Q: What surface of the target does the binder cover?

A: It covers a patch of strands and adjoining loops on a lipoprotein SmpA/OmlA domain-containing protein from Oxalobacteraceae, where hydrophobic side chains mix with charged ones. The structures and outcomes here are all computed, and none is measured.

Q: The target sequence is: MINRRWLTIAALAALLLSGCATRAPEPGTSVAEARFDALVVPGRTTRAELLAAFGPTKTVRFDSGMEAWLYTTPAAGGRHTELVLLLGRDGIVTKMRKRPPYPTDPRGD

The starting antibody Fv is: VH: QVQLQESGPGLVKPSETLSLTCSVSGASSSVYNGIWIRQPAGKGLEWIGRFLPVGSAYYNPSLRSRVTMSVDTSKNQFSLKLTSVTAADTAVYYCARDDLTETPTLAFDYWGQGTLVTVSS VL: DIQMTQSPATLSASVGDRVSITCRASQSISKYLAWYQQKPGKAPKLLIYKASNLLSGVPSRFSGSGSGSEFTLTISSLQPDDFAIYYCQQGRHIYDTFGQGTKVEIK

Modelled complex:
Amino acid sequence: MINRRWLTIAALAALLLSGCATRAPEPGTSVAEARFDALVVPGRTTRAELLAAFGPTKTVRFDSGMEAWLYTTPAAGGRHTELVLLLGRDGIVTKMRKRPPYPTDPRGD
Amino acid sequence: QVQLQESGPGLVKPSETLSLTCSVSGASSSVYNGIWIRQPAGKGLEWIGRFLPVGSAYYNPSLRSRVTMSVDTSKNQFSLKLTSVTAADTAVYYCARDDLTETPTLAFDYWGQGTLVTVSS
Amino acid sequence: DIQMTQSPATLSASVGDRVSITCRASQSISKYLAWYQQKPGKAPKLLIYKASNLLSGVPSRFSGSGSGSEFTLTISSLQPDDFAIYYCQQGRHIYDTFGQGTKVEIK
């Protein structure tokens, strides 16, 4: 029980940062692609490193305890490339995928 | 207990848009990987597009210019649109889902029954 | 970008035979291969995931083996219910790829 108070403290720290890290518009928090590519190393990059470098973003947790995280980076025509991360139960990035804009995607203004 | 069901028009005119919805019932979780797959009569399986529970769907490069998928998590549904159809798009269309929950280990353990879509004048 | 090639395209066999179907990937997919059975007018049914893991409720006469780029589905003693089309599918990469299918038919 006492050790789980540290997890609560981490959650409170994240809540305290939420005012400064207002949720980005869908489809997720915008990042510079070059910086993302330099800092994200599958098998090594942690949840804490992602938060420190890029901030919170849209996240989904699977029943297995794995998580999918969505960052974006600007692309032509007001559209976005999507940067999808899969994090293991240990909080380490296991996979990264990029999805460029597709022809049928809505156009940005 | 998990069941998938495709719904939509069985007949579509050439040059129009094919539109299908997959309804998921009996699932305890709204977090899953979903996919659309088609099979022309007497032919093999061709994936059309798939999604993770986050972000936009990924489309088969050969169909990508004509495909749109959407997800409605509040209704536990996901949908397919395929524009500018021709007779070559006549097929049985399946939706399926992957409850084995590891990207990139997709294996589709739940399938809809399939729905025939005929493209004809 | 991964091509999945099944062999043979058609396999004629008798009840009781041991049969094997091979699936080859153009790149390594580690163990991330699934096998499906499809009967006429029905949706495909998952048999095996991660190359060798039998889905609950699938008869033990089905087995899978292999890793990397070459995989085998084996039916140890073919039954009347096993005459169907079998598909492999890679699950390593974002672009799902099916093999072209193998029809197992009665001799």

How do they meet?

A: Heavy CDR-H2 makes much of the contact. Heavy V54 sits against target K58, V60, A68 and L70, while heavy S56 hydrogen-bonds to target E82. Numbering is sequential along each chain; binder residues are marked heavy or light, and unmarked residues are the target's.

Q: What happens with heavy P53N, G55S and Y58H, all in CDR-H2?

A: The variant ranks far lower than the start, our baseline. The pose shifts, and heavy N53 only grazes K58, whereas the proline rested on F62. Heavy H58 keeps the R99 contact. Replacing both proline and glycine may disturb the loop's shape.

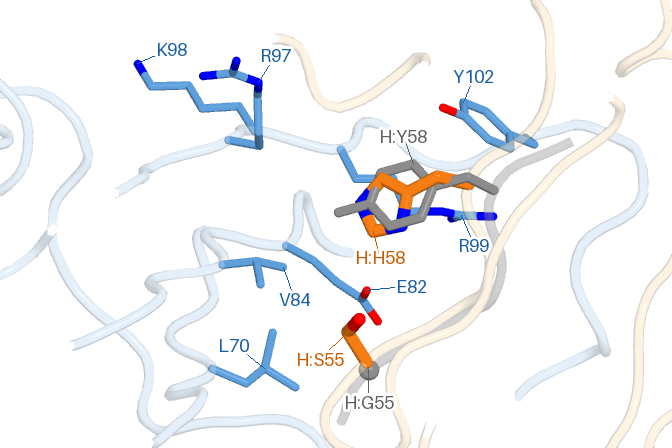
Heavy Y58H and G55S near target E82 and R99, with old side chains gray, new ones orange and target residues blue. These views use one predicted model apiece and draw its polar contacts as dashes; the text goes by what most predictions agree on, which may be fewer bonds.

Q: And heavy V31W, V54Q and Y59N?

A: This is far inferior by the score, and no reliable pose emerges. The valines shared V60, and heavy Y59 lay against Y102. Bulky tryptophan and polar glutamine may fit the valines' hydrophobic sites poorly.

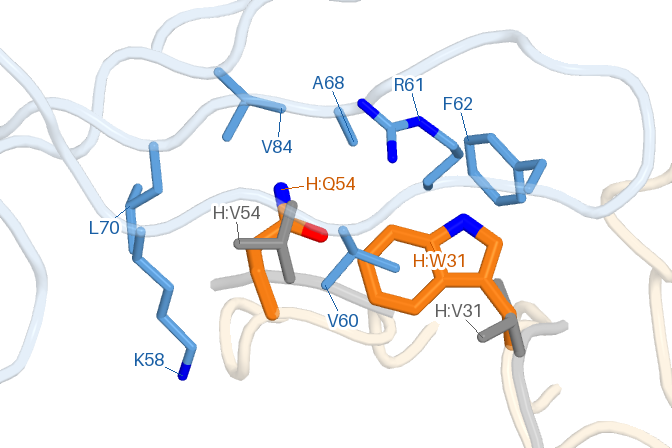
Heavy V54Q and V31W, overlaid on the baseline pose, near target V60 and F62.

Q: What about heavy P53L, V54I and G55S?

A: They rank much lower. In a shifted pose, heavy I54 adds T59 and W69 to its neighbours, but heavy L53 loses the proline's hold on F62. Extra contacts evidently need not mean a better fit.

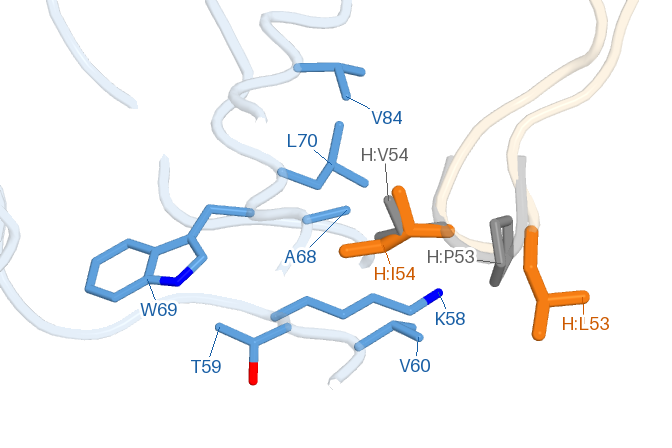
Heavy V54I and P53L near target V60, W69 and L70.

Q: How does heavy S56D fare with light I94V and Y95F in CDR-L3?

A: It falls far down the ranking, with no dependable pose. Aspartate replaces a hydrogen-bond partner of E82 and might repel that acid. Valine also shortens light I94, which leaned on R97.

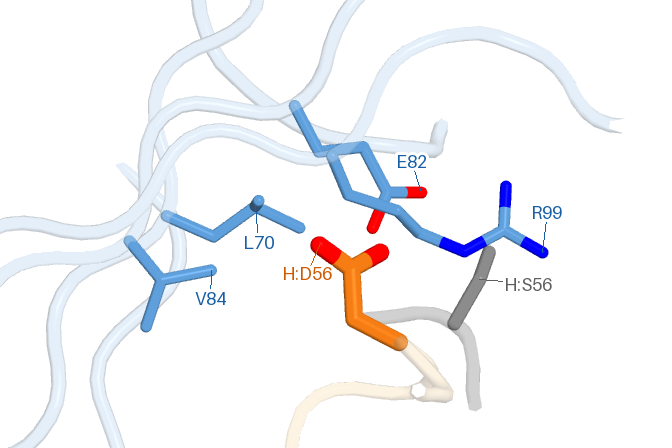
Heavy S56D, overlaid on the baseline pose, near target E82 and R99.

Q: Suppose we take heavy V31T, V54I and E102Y?

A: The result is far inferior by the score, and its placement is uncertain. Threonine brings a hydroxyl where heavy V31 met V60 and F62, possibly a poor match. Heavy E102, in CDR-H3, only brushed M66, which explains little.

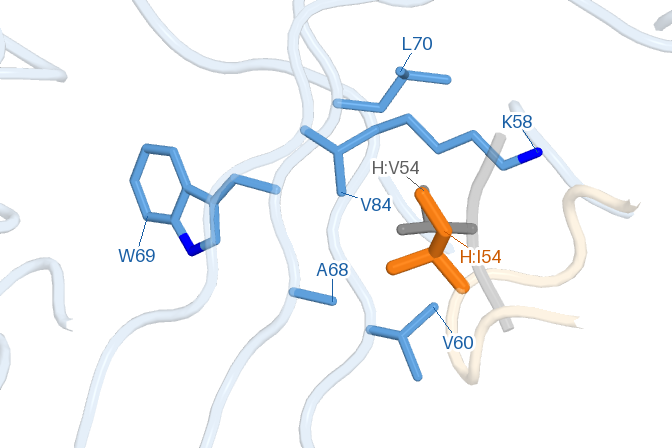
Heavy V54I near target V60, A68 and L70.

Q: What do heavy S56R, Y58W and T101L do?

A: They rank lower. Heavy R56 forms a salt bridge with D105, heavy W58 spreads across R97, K98 and R99, and heavy L101 makes a backbone hydrogen bond with S64. Heavy V54 loses K58, but the contacts do not clearly explain the decline.

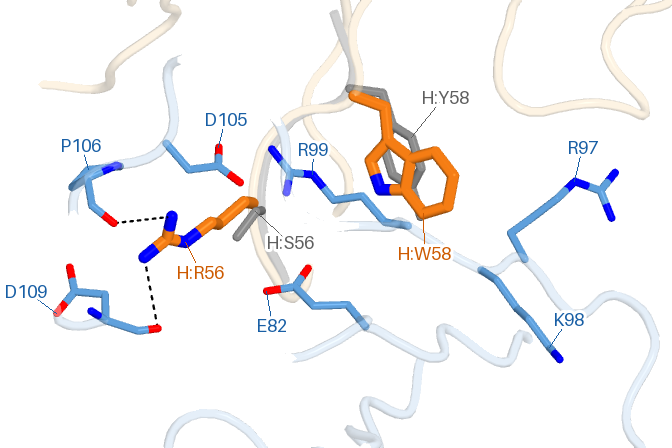
Heavy S56R and Y58W near target R97, R99 and D105.

Q: And heavy L52M, S56R and Y58F?

A: This variant ranks higher and becomes the baseline, carrying all three mutations forward. The pose shifts. Heavy M52 settles against V84, which leucine only skimmed, and heavy F58 reaches V84 and R97 as well as R99. Heavy R56 keeps the backbone bond to E82 and forms salt bridges with D105 and D109, despite the positive R99 nearby. Better hydrophobic packing may matter, since arginine also appeared in the previous, lower-ranked variant.

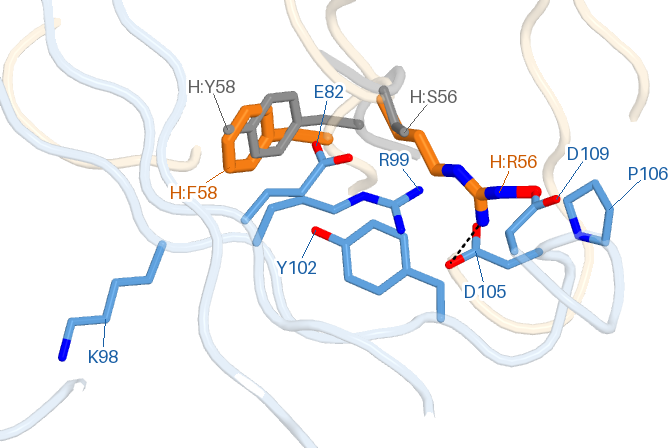
Heavy S56R and Y58F near target E82, R99, D105 and D109.

Q: What comes of heavy V54A, R56S and F58Y?

A: They rank far below the new baseline, without a trustworthy pose. The two reversions remove arginine's charge and restore the ring's hydroxyl, while alanine probably underfills the site by V60, A68 and L70.

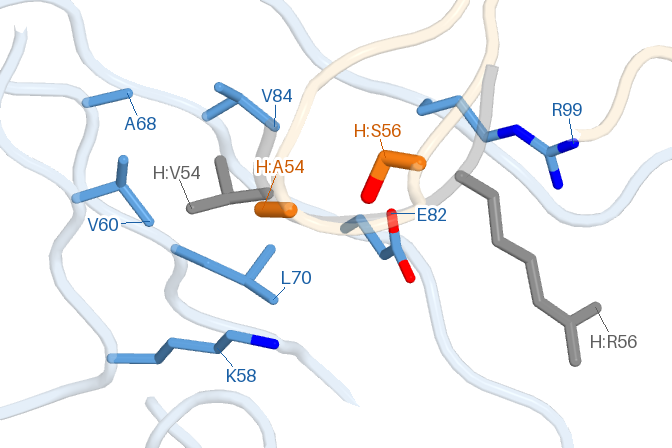
Heavy V54A and R56S, overlaid on the baseline pose, near target V60 and E82.

Q: How about heavy M52Y and L100S with light Y32F?

A: The combination is superior by the score, so all three join the baseline. Heavy Y52 keeps V84, adds L86 and R97, and hydrogen-bonds to R97; a ring tipped with a hydroxyl seems suited to this mixed surface. Light F32, in CDR-L1, lies against T94 and K95, where tyrosine had no lasting contact. These gains may outweigh heavy L100's lost packing on F62 and hydrogen bonds to S64.

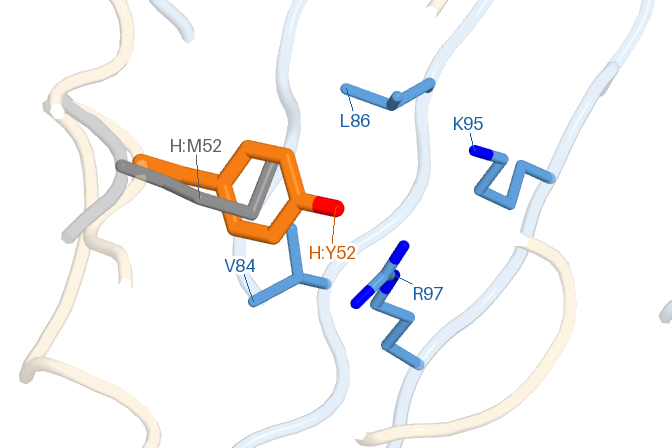
Heavy M52Y near target V84, L86 and R97.

Q: What follows from heavy N33V, Y52L and V54T?

A: A much lower rank, and no convincing pose. Leucine cannot supply tyrosine's hydrogen bond to R97, and threonine puts a polar group into heavy V54's largely hydrophobic site. Heavy N33's contact with F62 may also suffer.

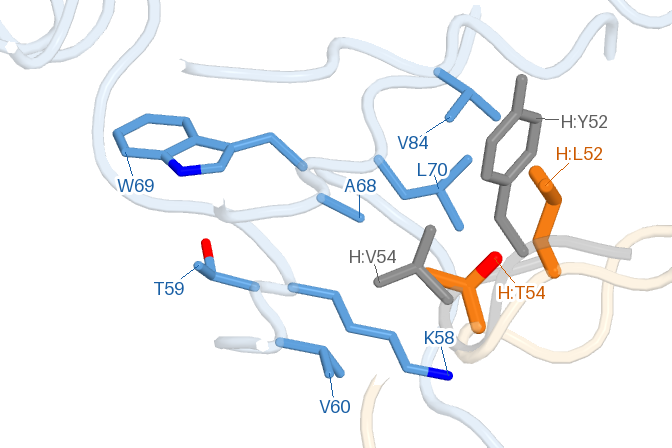
Heavy V54T and Y52L, overlaid on the baseline pose, near target V60, L70 and V84.

Q: And heavy Y52I, G55R and E102D?

A: By the score they are far inferior, with the pose unresolved. Isoleucine lacks the ring and hydroxyl that met R97. Heavy G55 lay just within reach of L70 and E82, and arginine may strain the loop there.

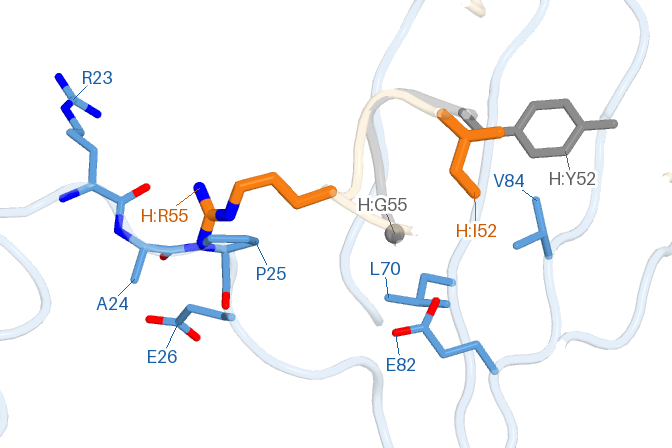
Heavy Y52I and G55R, overlaid on the baseline pose, near target L70, E82 and V84.

Q: Where do heavy S29H, Y52W and R56N land?

A: Lower than the baseline. Heavy H29, in CDR-H1, loses serine's hydrogen bonds to D63. Heavy W52 gains F62 but gives up R97, and heavy N56 bonds to E82 without the D105 salt bridge. The polar losses may outweigh new contacts from heavy T105.

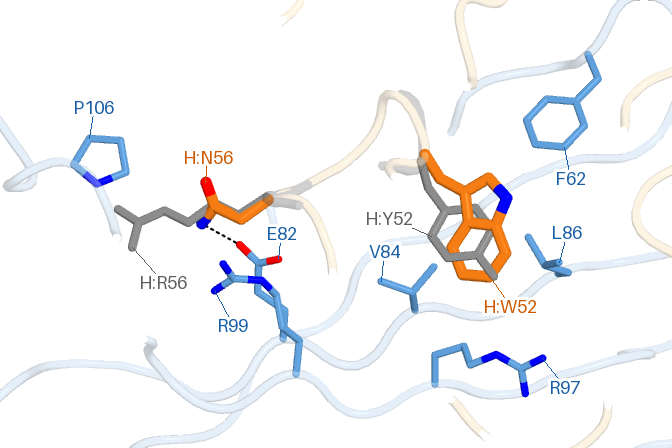
Heavy R56N and Y52W near target F62, E82 and R97.

Q: What about heavy Y52H, G55K and L106T?

A: The variant ranks far lower and cannot be placed reliably. Histidine may cover V84 and L86 less well than tyrosine, and threonine is smaller and more polar than heavy L106, which rested against M66 and K95.

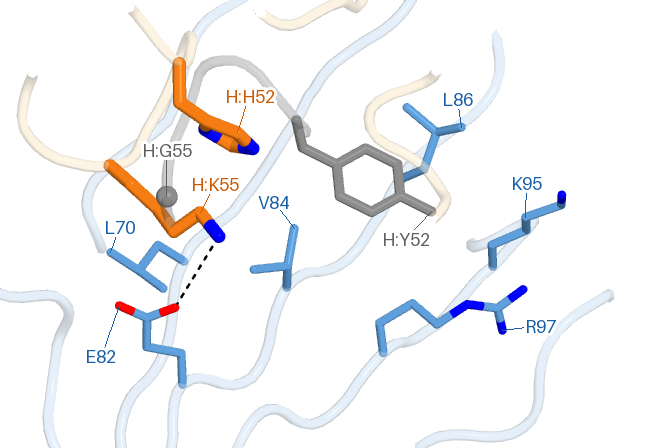
Heavy G55K and Y52H near target E82, V84 and L86.

Q: How does heavy A57F do with light R92N and I94Q?

A: It is much inferior by the score, with no clear pose. Heavy A57 and light I94 made backbone hydrogen bonds with R99 and R97 respectively. New side chains could disturb these indirectly, by moving the loops.

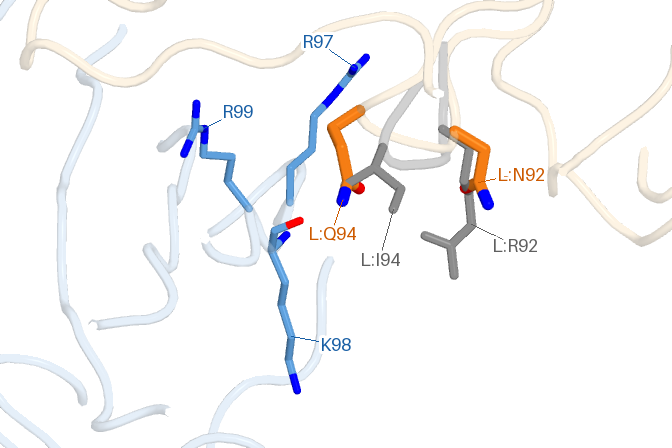
Light I94Q and R92N, overlaid on the baseline pose, near target R97 and R99.

Q: And heavy Y52L, G55D and L106V?

A: These rank far lower, leaving the pose in doubt. Tyrosine's hydroxyl is gone, aspartate could bring negative charge close to E82, and valine may fall short of M66 and K95.

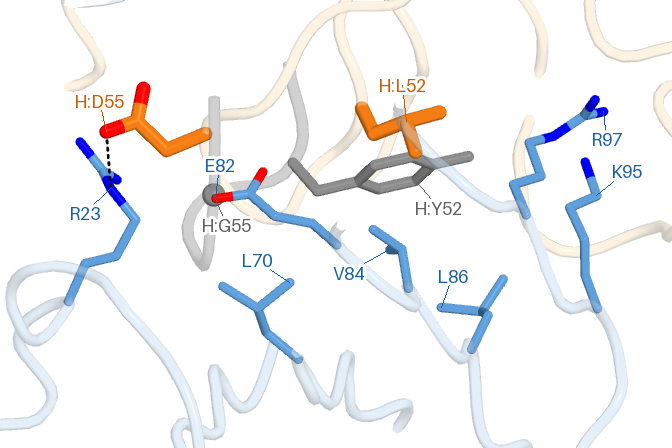
Heavy Y52L and G55D near target E82, V84 and R97.

Q: What is the effect of heavy P104T with light F32N and Y95R?

A: The rank drops steeply, and no pose is credible. Heavy P104 in CDR-H3 lay against M66 and R89, and light F32 against T94 and K95. Polar replacements probably cover those sites less well.

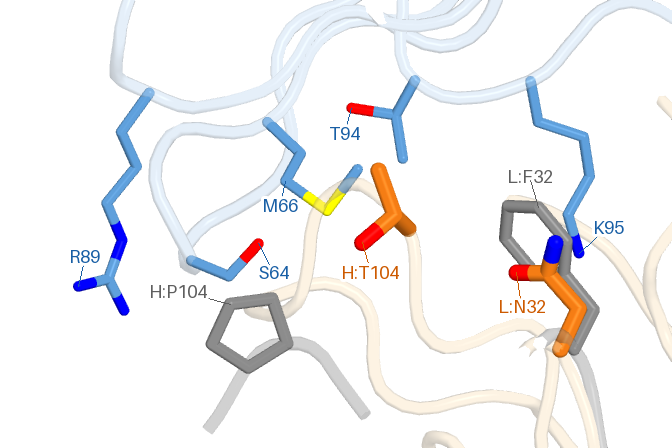
Heavy P104T and light F32N, overlaid on the baseline pose, near target M66 and K95.

Q: What about heavy F58V, P104G and L106I?

A: They are far inferior by the score, with no settled pose. Valine is unlikely to span V84, R97, K98 and R99 as phenylalanine did, and glycine may loosen CDR-H3 beside M66.

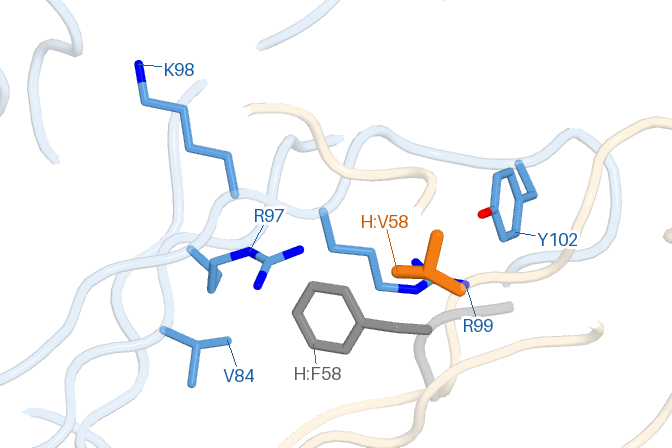
Heavy F58V near target V84, R97 and R99.

Q: And heavy V31I and V54G with light F32Y?

A: This variant ranks much lower. The pose shifts: heavy I31 loses V60 and F62, heavy G54 merely brushes valine's former site, and light Y32 keeps K95 but not T94. Heavy R56 gains a salt bridge with E82, apparently too little to compensate.

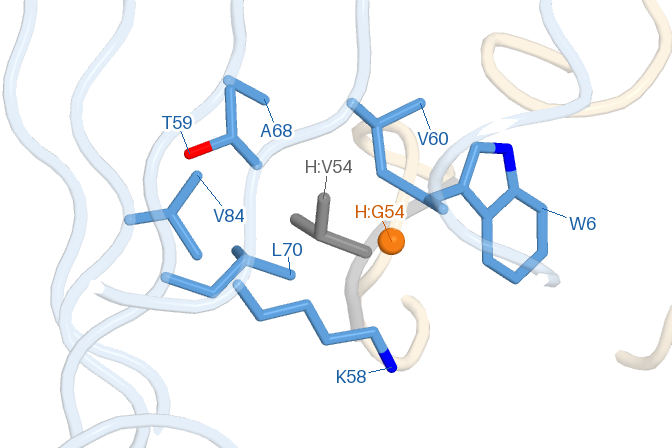
Heavy V54G near target K58, V60 and L70.

Q: Which design is best overall?

A: The one carrying heavy L52Y, S56R, Y58F and L100S with light Y32F. It ranks far higher than the start and has a confidently predicted interface, though real binding remains unknown.

Its sequence is: VH: QVQLQESGPGLVKPSETLSLTCSVSGASSSVYNGIWIRQPAGKGLEWIGRFYPVGRAFYNPSLRSRVTMSVDTSKNQFSLKLTSVTAADTAVYYCARDDSTETPTLAFDYWGQGTLVTVSS VL: DIQMTQSPATLSASVGDRVSITCRASQSISKFLAWYQQKPGKAPKLLIYKASNLLSGVPSRFSGSGSGSEFTLTISSLQPDDFAIYYCQQGRHIYDTFGQGTKVEIK

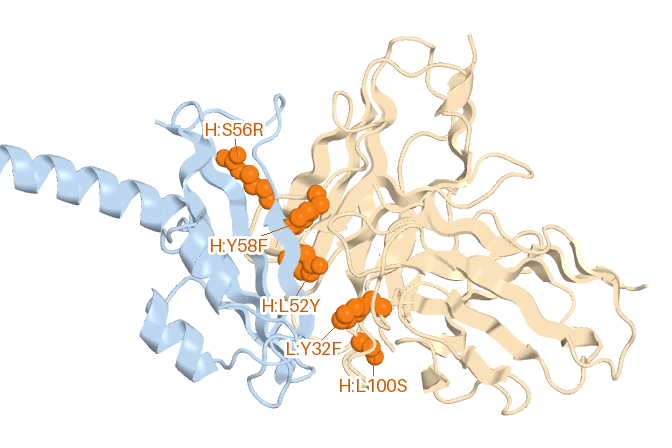
The final complex, with the target pale blue, the binder pale orange and side chains differing from the start as orange spheres.

Q: What does this target want from a binder?

A: Mutations always came in groups, so each preference is an inference. The predictions favor compact hydrophobic residues, heavy V31, P53 and V54, over V60 and its neighbours F62, A68 and L70. They favor aromatic heavy Y52 and F58 across V84 and R97, with tyrosine's hydroxyl bonding to R97, and a positive heavy R56 reaching D105.

Around that core, heavy P104, heavy L106 and light F32 provide nonpolar cover from M66 to K95. Heavy S29 hydrogen-bonds to D63, and CDR-L3 holds R97 through backbone bonds and a salt bridge from light D96.

The predictions argue against replacing heavy P53 or G55, resizing heavy V54 or making it polar, giving up heavy Y52, and placing acids beside E82.